The binder covered a mostly helical surface on a STAS/SEC14 domain-containing protein from Pontibacter, where a hydrophobic patch lay between polar side chains and reached toward the neighbouring strands.

Target sequence: MTKIAELTSATGKTFLTIAYDAANNWIYNNWIGYVSPENVKLGSIAVLEAFQTHQTPYGLNDNQELVGRWDEAVDWIEQVWMPQAAAAGLRCYAHVTNQESFAAASAAEMESRTNGLFQMRIFGDMDSAKTWLKECQKSES

Starting nanobody: QLQLVESGGGLVQAGGSMRLSCAASRNINLTPVGWHRQAPGKQRELVAKIFFESLDYADSVKGRFTISRDNTKNTVYLQMNSLKVEDTAVYYCAAYYIIDKKTYWGQGTQVTVSS

This is the structural model for those sequences.
């Protein structure tokens, strides 16, 4: 994978890395640690910019190292980010999480909020998410 | 690559008005955008910046210049009123990508204010 970006908090800690997986033709995001609501917005904008510049409609959003909940950012993601991502051509977006309580609350809420703009699914492991993204790619060829 | 094209510059008399346009080759609705200017013999300076509802202006243009955007046209505007000779400069549009912190510049448009 080719690293596109590394975003750091005000204290210098990396909270997001973004890479392009050329072999699979998708954007890979890795969210790390606690991410403030403001940094969720900035990171999400950077992810949108990655979709715009790499012209891929597929994304793999890795939340396995994410700490805490998205609750304060969910409305902004739905009302602002999701329409812009759809307009940029996003079609399939897989989330991977290990935190059962966080995943159940935030990911399920985001899944219900796509409202048909694009396909979004939540997975407990990487292999399942990658398999689903490859199926999305086949249905378009 | 993102491309920015400025238009609307030209010659105007002091006290007049002029509107600059910056057309983007792709969607920049969530991207911070600014207008800069460079007068002869001076360094390029920020004039106005827009990011969502956040607007920022240089002190020298507050109350006279207005930045706005039309997201349906991927276009950002600078409305310049009560123009002064000191506003004479080449005006540049800039987009500030968050992912790599790269600034994309237009080629600029000349604004000349005559007394």
């Amino acid at each position: 994978m080719t690293k596109i970006a590394e975003l750091t908090s005000a204290t210098g800690k990396t909270f997001l890395t973004i890479a392009y997986d050329a072999a699979n033709n998708w954007i890979y995001n890795n969210w790390i640690g606690y991410v403030s609501p403001e940094n969720v917005k900035l990171g999400s904008i950077a992810v949108l910019e990655a979709f715009q510049t790499h012209q891929t409609p597929y994304g793999l959003n890795d939340n396995q190292e994410l700490v805490g909940r998205w609750d304060e950012a969910v409305d902004w993601i739905e009302q602002v980010w999701m329409p812009q991502a759809a307009a940029a051509g996003l079609r399939c977006y897989a989330h991977v999480t290990n935190q059962e309580s966080f995943a159940a609350a935030s990911a399920a809420e985001m899944e219900s909020r796509t409202n048909g703009l694009f396909q979004m699914r939540i997975f407990g492991d990487m292999d399942s998410a990658k398999t689903w993204l490859k199926e999305c790619q086949k249905s378009e060829s | 690559q993102l491309q920015l094209v400025e238009s609307g510059g030209g010659l105007v008399q002091a006290g007049g008005s002029m509107r600059l346009s910056c057309a983007a080759s792709r969607n920049i609705n969530l991207t911070p955008v600014g207008w800069h200017r460079q007068a002869p013999g001076k360094q390029r300076e920020l004039v106005a910046k827009i990011f969502f509802e956040s607007l920022d202006y240089a002190d020298s243009v507050k109350g006279r210049f207005t930045i706005s955007r039309d997201n349906t046209k991927n276009t950002v505007y600078l409305q310049m009123n009560s123009l002064k000779v000191e506003d004479t400069a080449v005006y540049y549009c800039a987009a500030y990508y968050i992912i790599d912190k790269k600034t994309y510049w237009g080629q600029g448009t000349q604004v000349t204010v005559s007394s």

All structures and binding changes here were computed, and none was measured. Residues are numbered sequentially along each chain, without an antibody numbering scheme.

At the start, the nanobody's CDR1 loop lay near the target's L48, V80 and Q84, and CDR2 rested against its I45. CDR3 crossed the helix bearing I45 and hydrogen-bonded through its backbone to the target's E49.

## Design 1: Y97R

The first edit, Y97R, replaced a CDR3 tyrosine that leaned on the target's E49. Against the starting design, the variant roughly tied on predicted affinity. Arginine kept that contact and hydrogen-bonded to the target's T53 and E49 backbone. Elsewhere, binder K101 gained a hydrogen bond to the target's E6 backbone, while binder I99 lost touch with target I18. Gains and losses may have cancelled, and the edit was not kept.

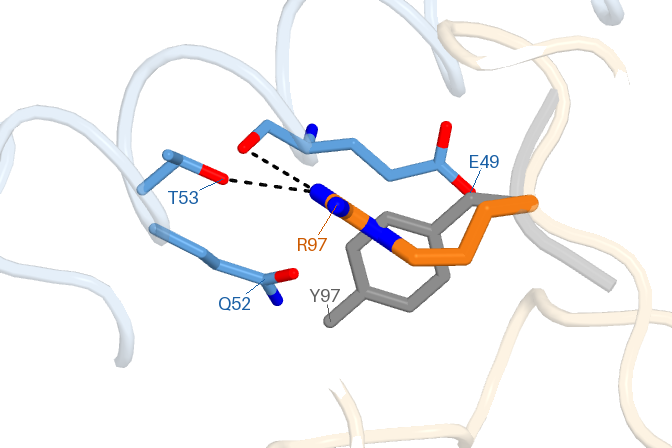
Y97R is shown with the old side chain in gray, the new one in orange, and target residues E49, Q52 and T53 in blue. Each close-up shows one of several predicted models, with close polar atoms joined by dashes; the text goes by what most predictions agree on, which may be fewer bonds.

## Design 2: I99F

I99F put a ring in place of the CDR3 isoleucine that nestled among the target's I4, A5, I18, A46, E49 and A50. The edit was predicted to weaken binding greatly. No reliable bound structure emerged, so a poor fit of phenylalanine in these surroundings was only a guess.

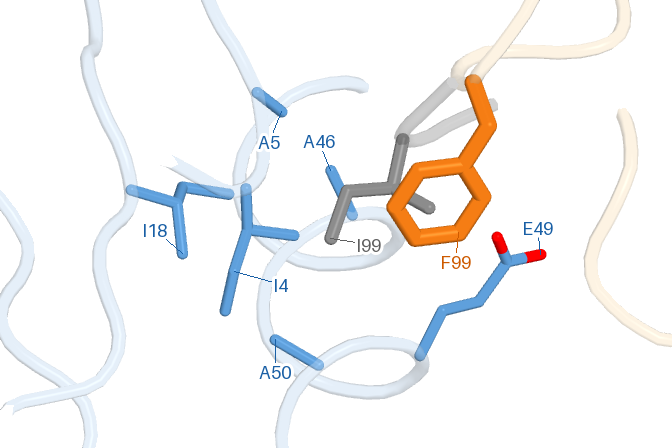
I99F is shown among target residues I4, A5, I18, A46, E49 and A50.

## Design 3: R26Q

R26Q removed the charge from a CDR1 residue that only grazed the target's Q52 and T53. On this prediction, it would make binding weaker. The variant could not be placed with confidence, though the arginine may have supplied a longer-range attraction to the target's acidic E49.

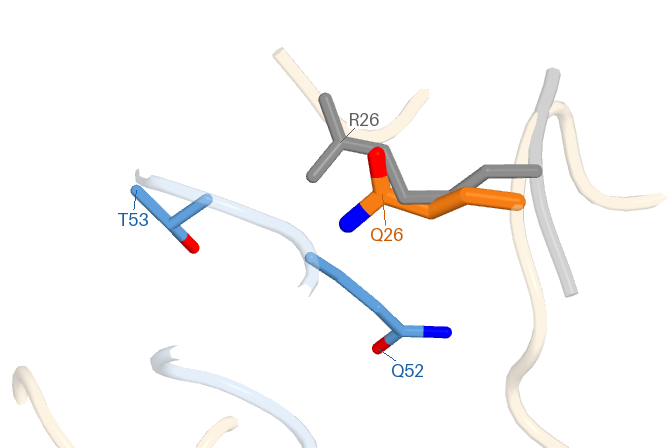
R26Q appears beside target residues Q52 and T53.

## Design 4: I98K

I98K changed a CDR3 isoleucine that covered the target's L42 and I45 and made a backbone hydrogen bond to its E49. The variant showed sharply reduced binding in the prediction. Its contacts were uncertain, but burying a charged lysine against hydrophobic side chains would probably be costly.

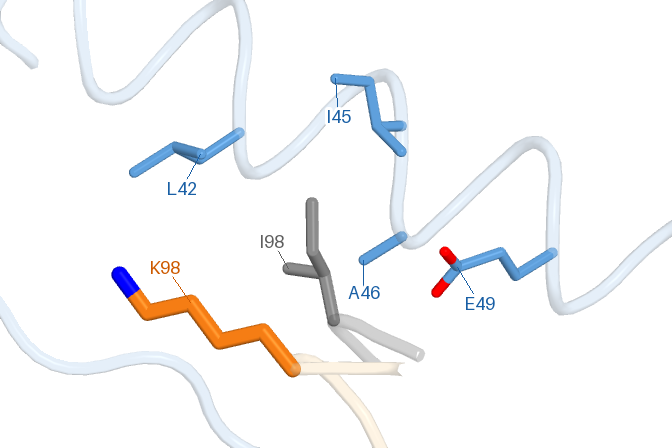
The I98K variant is laid onto the earlier design's pose, with target residues L42, I45, A46 and E49.

## Design 5: L30V and Y97N

L30V shortened the CDR1 leucine that touched the target's I45, L48, V80 and Q84, while Y97N replaced the tyrosine beside target E49. The result was predicted to be a far looser binder than the best design so far. The model left its position unresolved. Valine may have lacked the reach of leucine, but the two effects could not be separated.

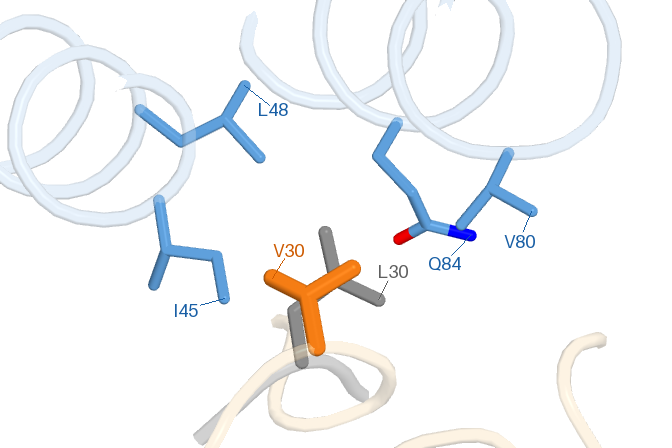
L30V is shown with target residues I45, L48, V80 and Q84.

## Design 6: I99R

I99R brought a charge to the spot where isoleucine sat between the target's A5, I18, A46 and A50. Against the best design so far, the variant lost heavily on predicted affinity. There were no dependable new contacts to inspect, but this largely nonpolar pocket probably compensated poorly for stripping water from arginine.

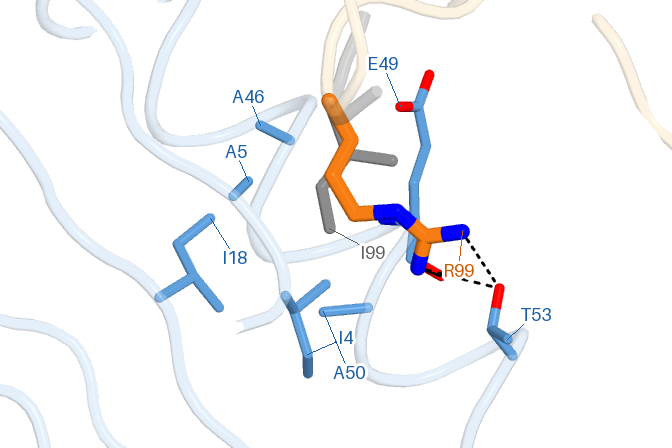
I99R appears with target residues including A5, I18, A46, E49 and T53.

## Design 7: Y97Q and I98P

Y97Q replaced the ring against the target's E49, and I98P replaced the isoleucine over its L42 and I45. Together they greatly weakened computed binding, and no trustworthy complex was obtained. Proline lacks a backbone amide hydrogen and restricts loop shape, so it may have disrupted the bonding to target E49, although it was not tested alone.

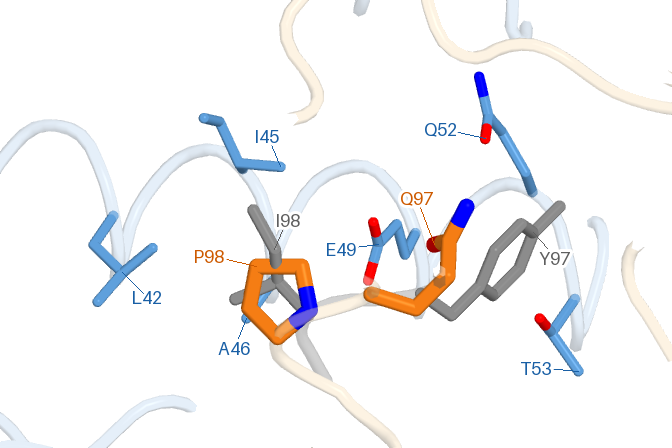
I98P and Y97Q are shown with target residues L42, I45, A46, E49, Q52 and T53.

## Design 8: L30I

L30I moved a branch in the side chain that met the target's I45, L48, V80 and Q84. On this prediction, the edit would make binding weaker. Isoleucine no longer reached target V80, and binder I99 lost contact with target I18 and A46. Because the two side chains are isomers, shape was the likely cause.

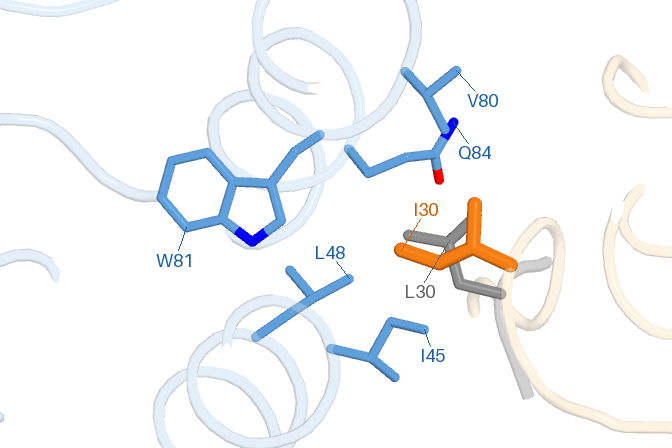
L30I appears among target residues I45, L48, V80, W81 and Q84.

## Design 9: F52L

F52L trimmed a CDR2 phenylalanine that rested on the target's I45 and W76. The variant showed greatly improved binding in the prediction and became the best design so far. Yet leucine only brushed the target's K41 and W76, so its contacts did not explain the gain. Perhaps removing the ring let neighbouring residues settle more comfortably. F52L was carried forward.

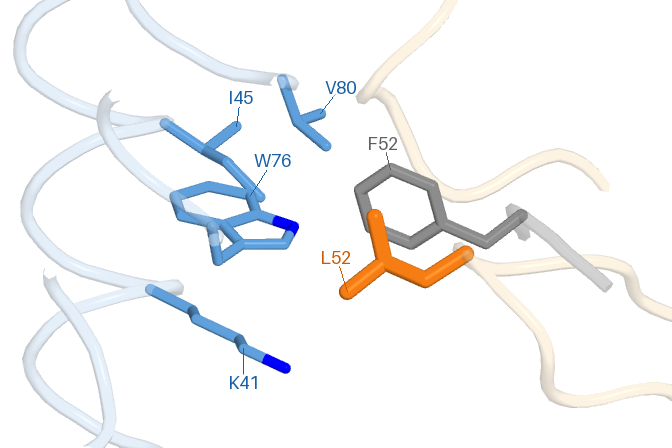
F52L is shown with target residues K41, I45, W76 and V80.

## Design 10: R26S and I99W

R26S shortened the arginine at the fringe of the target's Q52 and T53, and I99W enlarged the isoleucine in the pocket by target I18 and A46. This gave a much looser predicted binder than the best design so far. Its placement was unclear. Tryptophan may have fitted badly, but losing the arginine had already been unfavourable by itself.

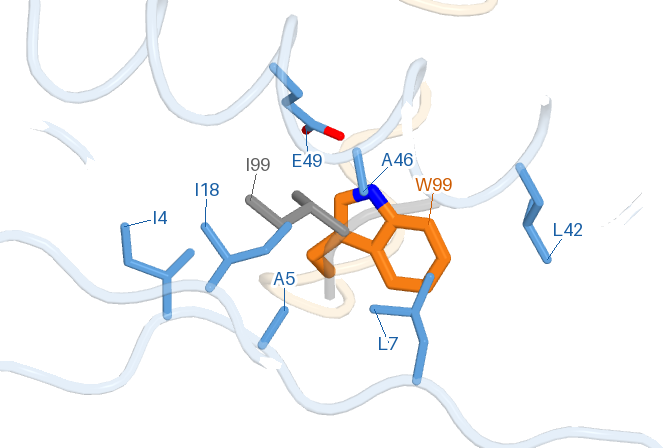
I99W appears with target residues I4, A5, L7, I18, L42, A46 and E49.

## Design 11: L30T and T31R

L30T replaced a leucine that now touched the target's W76 and W81 as well as its earlier partners. T31R lengthened a neighbour that scarcely met target E49. Against the best design so far, the pair lost badly on computed affinity. No clear binding arrangement emerged. A small polar threonine probably suited the hydrophobic patch poorly, though arginine could have contributed.

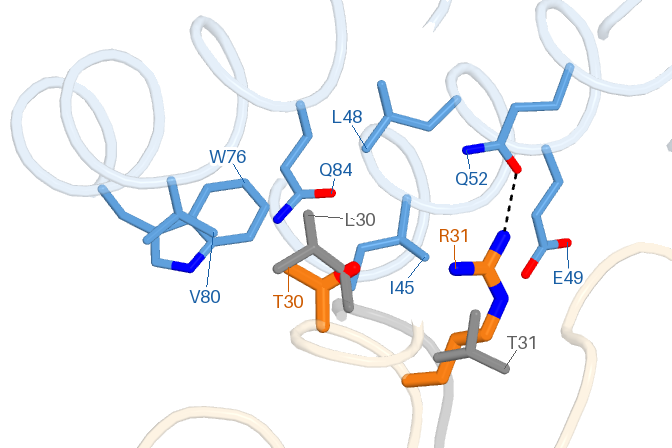
L30T and T31R are shown with target residues including I45, L48, E49, W76 and V80.

## Design 12: T31Q and Y97I

T31Q and Y97I both lay near the target's E49, which the threonine skimmed and the tyrosine pressed against. The edits were predicted to weaken binding severely. Glutamine hydrogen-bonded to E49, while isoleucine hardly reached it. Binder R26 gained a salt bridge to E49, and binder K101 a hydrogen bond to the target's E6 backbone. However, binder N27 and N29 lost their hydrogen bonds to target Q84, and binder L30 left target W76, suggesting an unfavourable shift of CDR1.

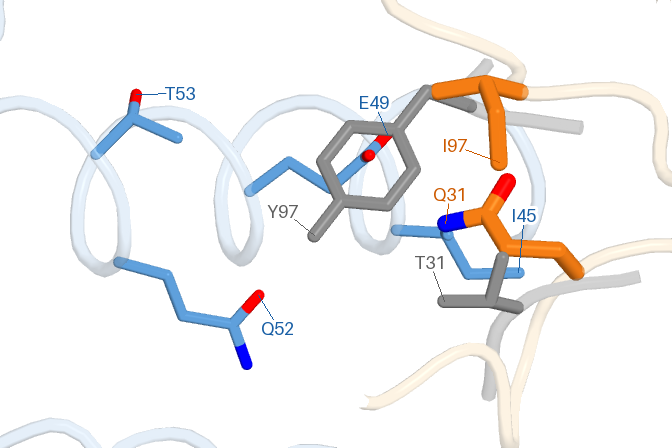
Y97I and T31Q appear with target residues I45, E49, Q52 and T53.

## Design 13: T31Q and I99L

T31Q again replaced the threonine just within reach of the target's E49, while I99L reshaped the residue lodged against target I18 and A46. On this prediction, the pair would make binding far weaker. Glutamine lay against E49 and hydrogen-bonded to it, and binder Y97 gained a hydrogen bond to target Q52, but leucine missed I18. Poorer pocket filling was one possible cause, and the glutamine shared with the previous design was another.

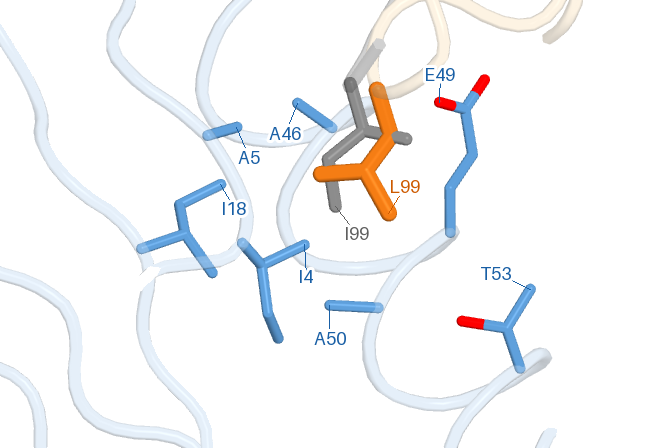
I99L is shown among target residues including I4, A5, I18, A46 and E49.

## Design 14: L30F and I99P

L30F enlarged the leucine on the patch around the target's L48 and V80, and I99P replaced the pocket isoleucine whose backbone bonded to target E49. The variant showed much reduced binding in the model, with no convincing bound geometry. The ring may have crowded the patch, or proline may have broken the backbone hydrogen bond.

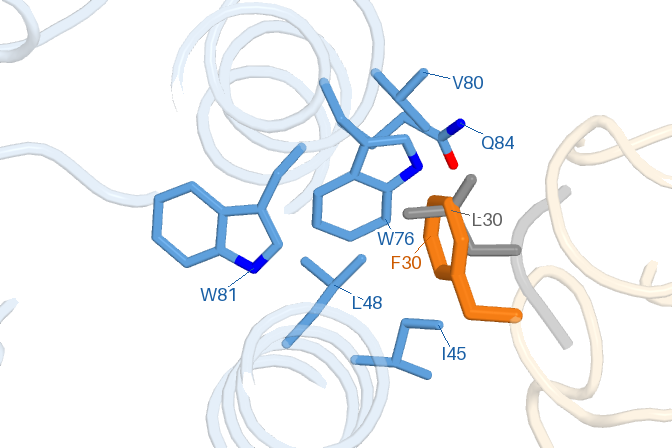
L30F appears with target residues I45, L48, W76, V80, W81 and Q84.

## Design 15: F51W

F51W enlarged the CDR2 ring that lay over the target's L42 and I45. The resulting binder was expected to be looser than the best design so far. Tryptophan kept those contacts, but binder L30 lost touch with target W76. The extra bulk may have disturbed nearby packing without finding new partners.

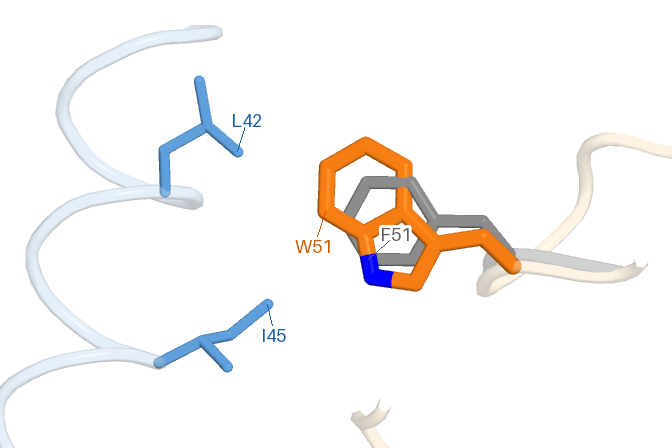
F51W is shown beside target residues L42 and I45.

## Design 16: Y97S and I99Y

Y97S removed the ring beside the target's E49, and I99Y replaced the isoleucine among its A5, I18, A46 and A50. Against the best design so far, this variant won on predicted affinity, and both edits were carried forward.

Serine hydrogen-bonded to target E49. Tyrosine kept the backbone bond and most pocket contacts, gave up target I4, and reached the target's K3, T53 and H54, hydrogen-bonding to the histidine. Binder D100 gained a salt bridge to target K3, and binder R26 settled against target Q52 with a hydrogen bond. Tyrosine's hydroxyl might explain the contrast with phenylalanine, but serine or the earlier F52L could also have helped accommodate a ring. Neither new edit was tested alone.

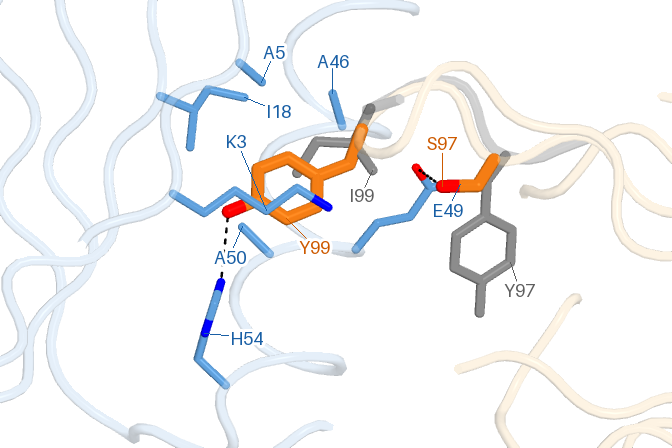
I99Y and Y97S appear with target residues K3, A5, I18, A46, E49, A50 and H54.

## Design 17: N29Y and F51Y

N29Y replaced a CDR1 asparagine now only lightly touching the target's Q84, and F51Y added a hydroxyl to the ring over its L42 and I45. The pair greatly weakened predicted binding and was not kept. Binder Y29 rested against Q84 and binder Y51 retained the old ring's partners, so the contacts offered no clear explanation.

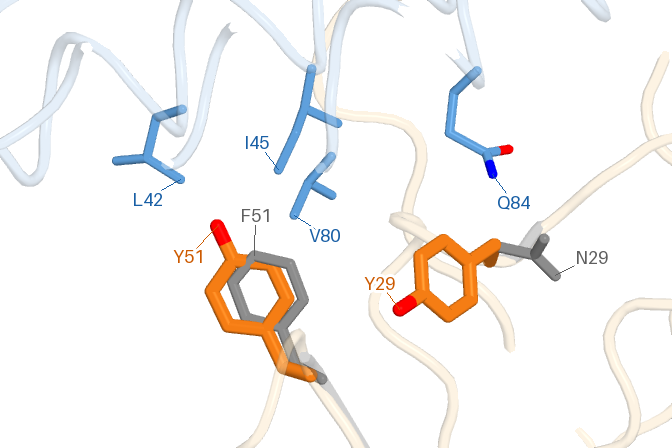
F51Y and N29Y are shown with target residues L42, I45, V80 and Q84.

## What the predictions favoured

The best design overall was design 16, which carried F52L, Y97S and I99Y and was predicted to bind far better than the start.

Final sequence: QLQLVESGGGLVQAGGSMRLSCAASRNINLTPVGWHRQAPGKQRELVAKIFLESLDYADSVKGRFTISRDNTKNTVYLQMNSLKVEDTAVYYCAAYSIYDKKTYWGQGTQVTVSS

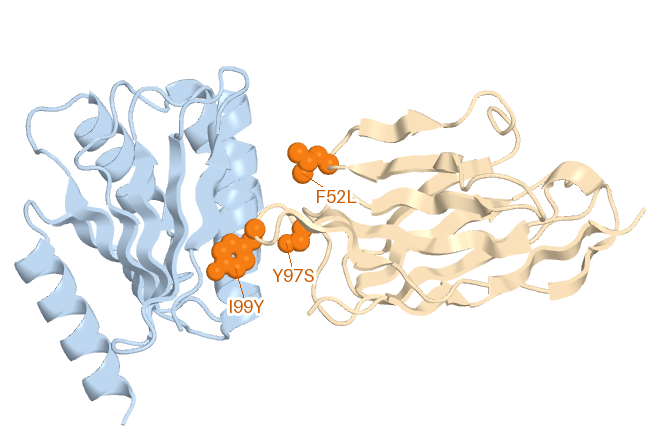
The final complex is shown with the target in pale blue, the binder in pale orange, and side chains that differ from the start as orange spheres.

The predictions favoured closely fitted hydrophobic side chains around the target's I45. Leucine at binder position 30 reached target L48, W76 and V80, while phenylalanine at 51 and isoleucine at 98 covered target L42. At binder position 52, leucine was preferred to phenylalanine despite touching less.

Around the target's E49, they favoured backbone hydrogen bonds from binder positions 98 and 99, with a small polar serine at 97 paired with a tyrosine at 99 that spanned the pocket to target H54. Polar contacts lined the rim of the final model, joining binder R26 to target E49 and Q52, binder N27 to target Q84, binder D100 to target K3, and binder K101 to the target's E6 backbone.

The predictions argued against positive charge at binder positions 98 and 99, losing the arginine at 26, reshaping the leucine at 30 or enlarging the ring at 51. Phenylalanine at 99 also fared badly, as did proline in CDR3 and longer side chains at 31, though those last two appeared only in paired edits. Above all, the predictions favoured preserving the hydrophobic fit, since added hydrogen bonds did not by themselves ensure a better design.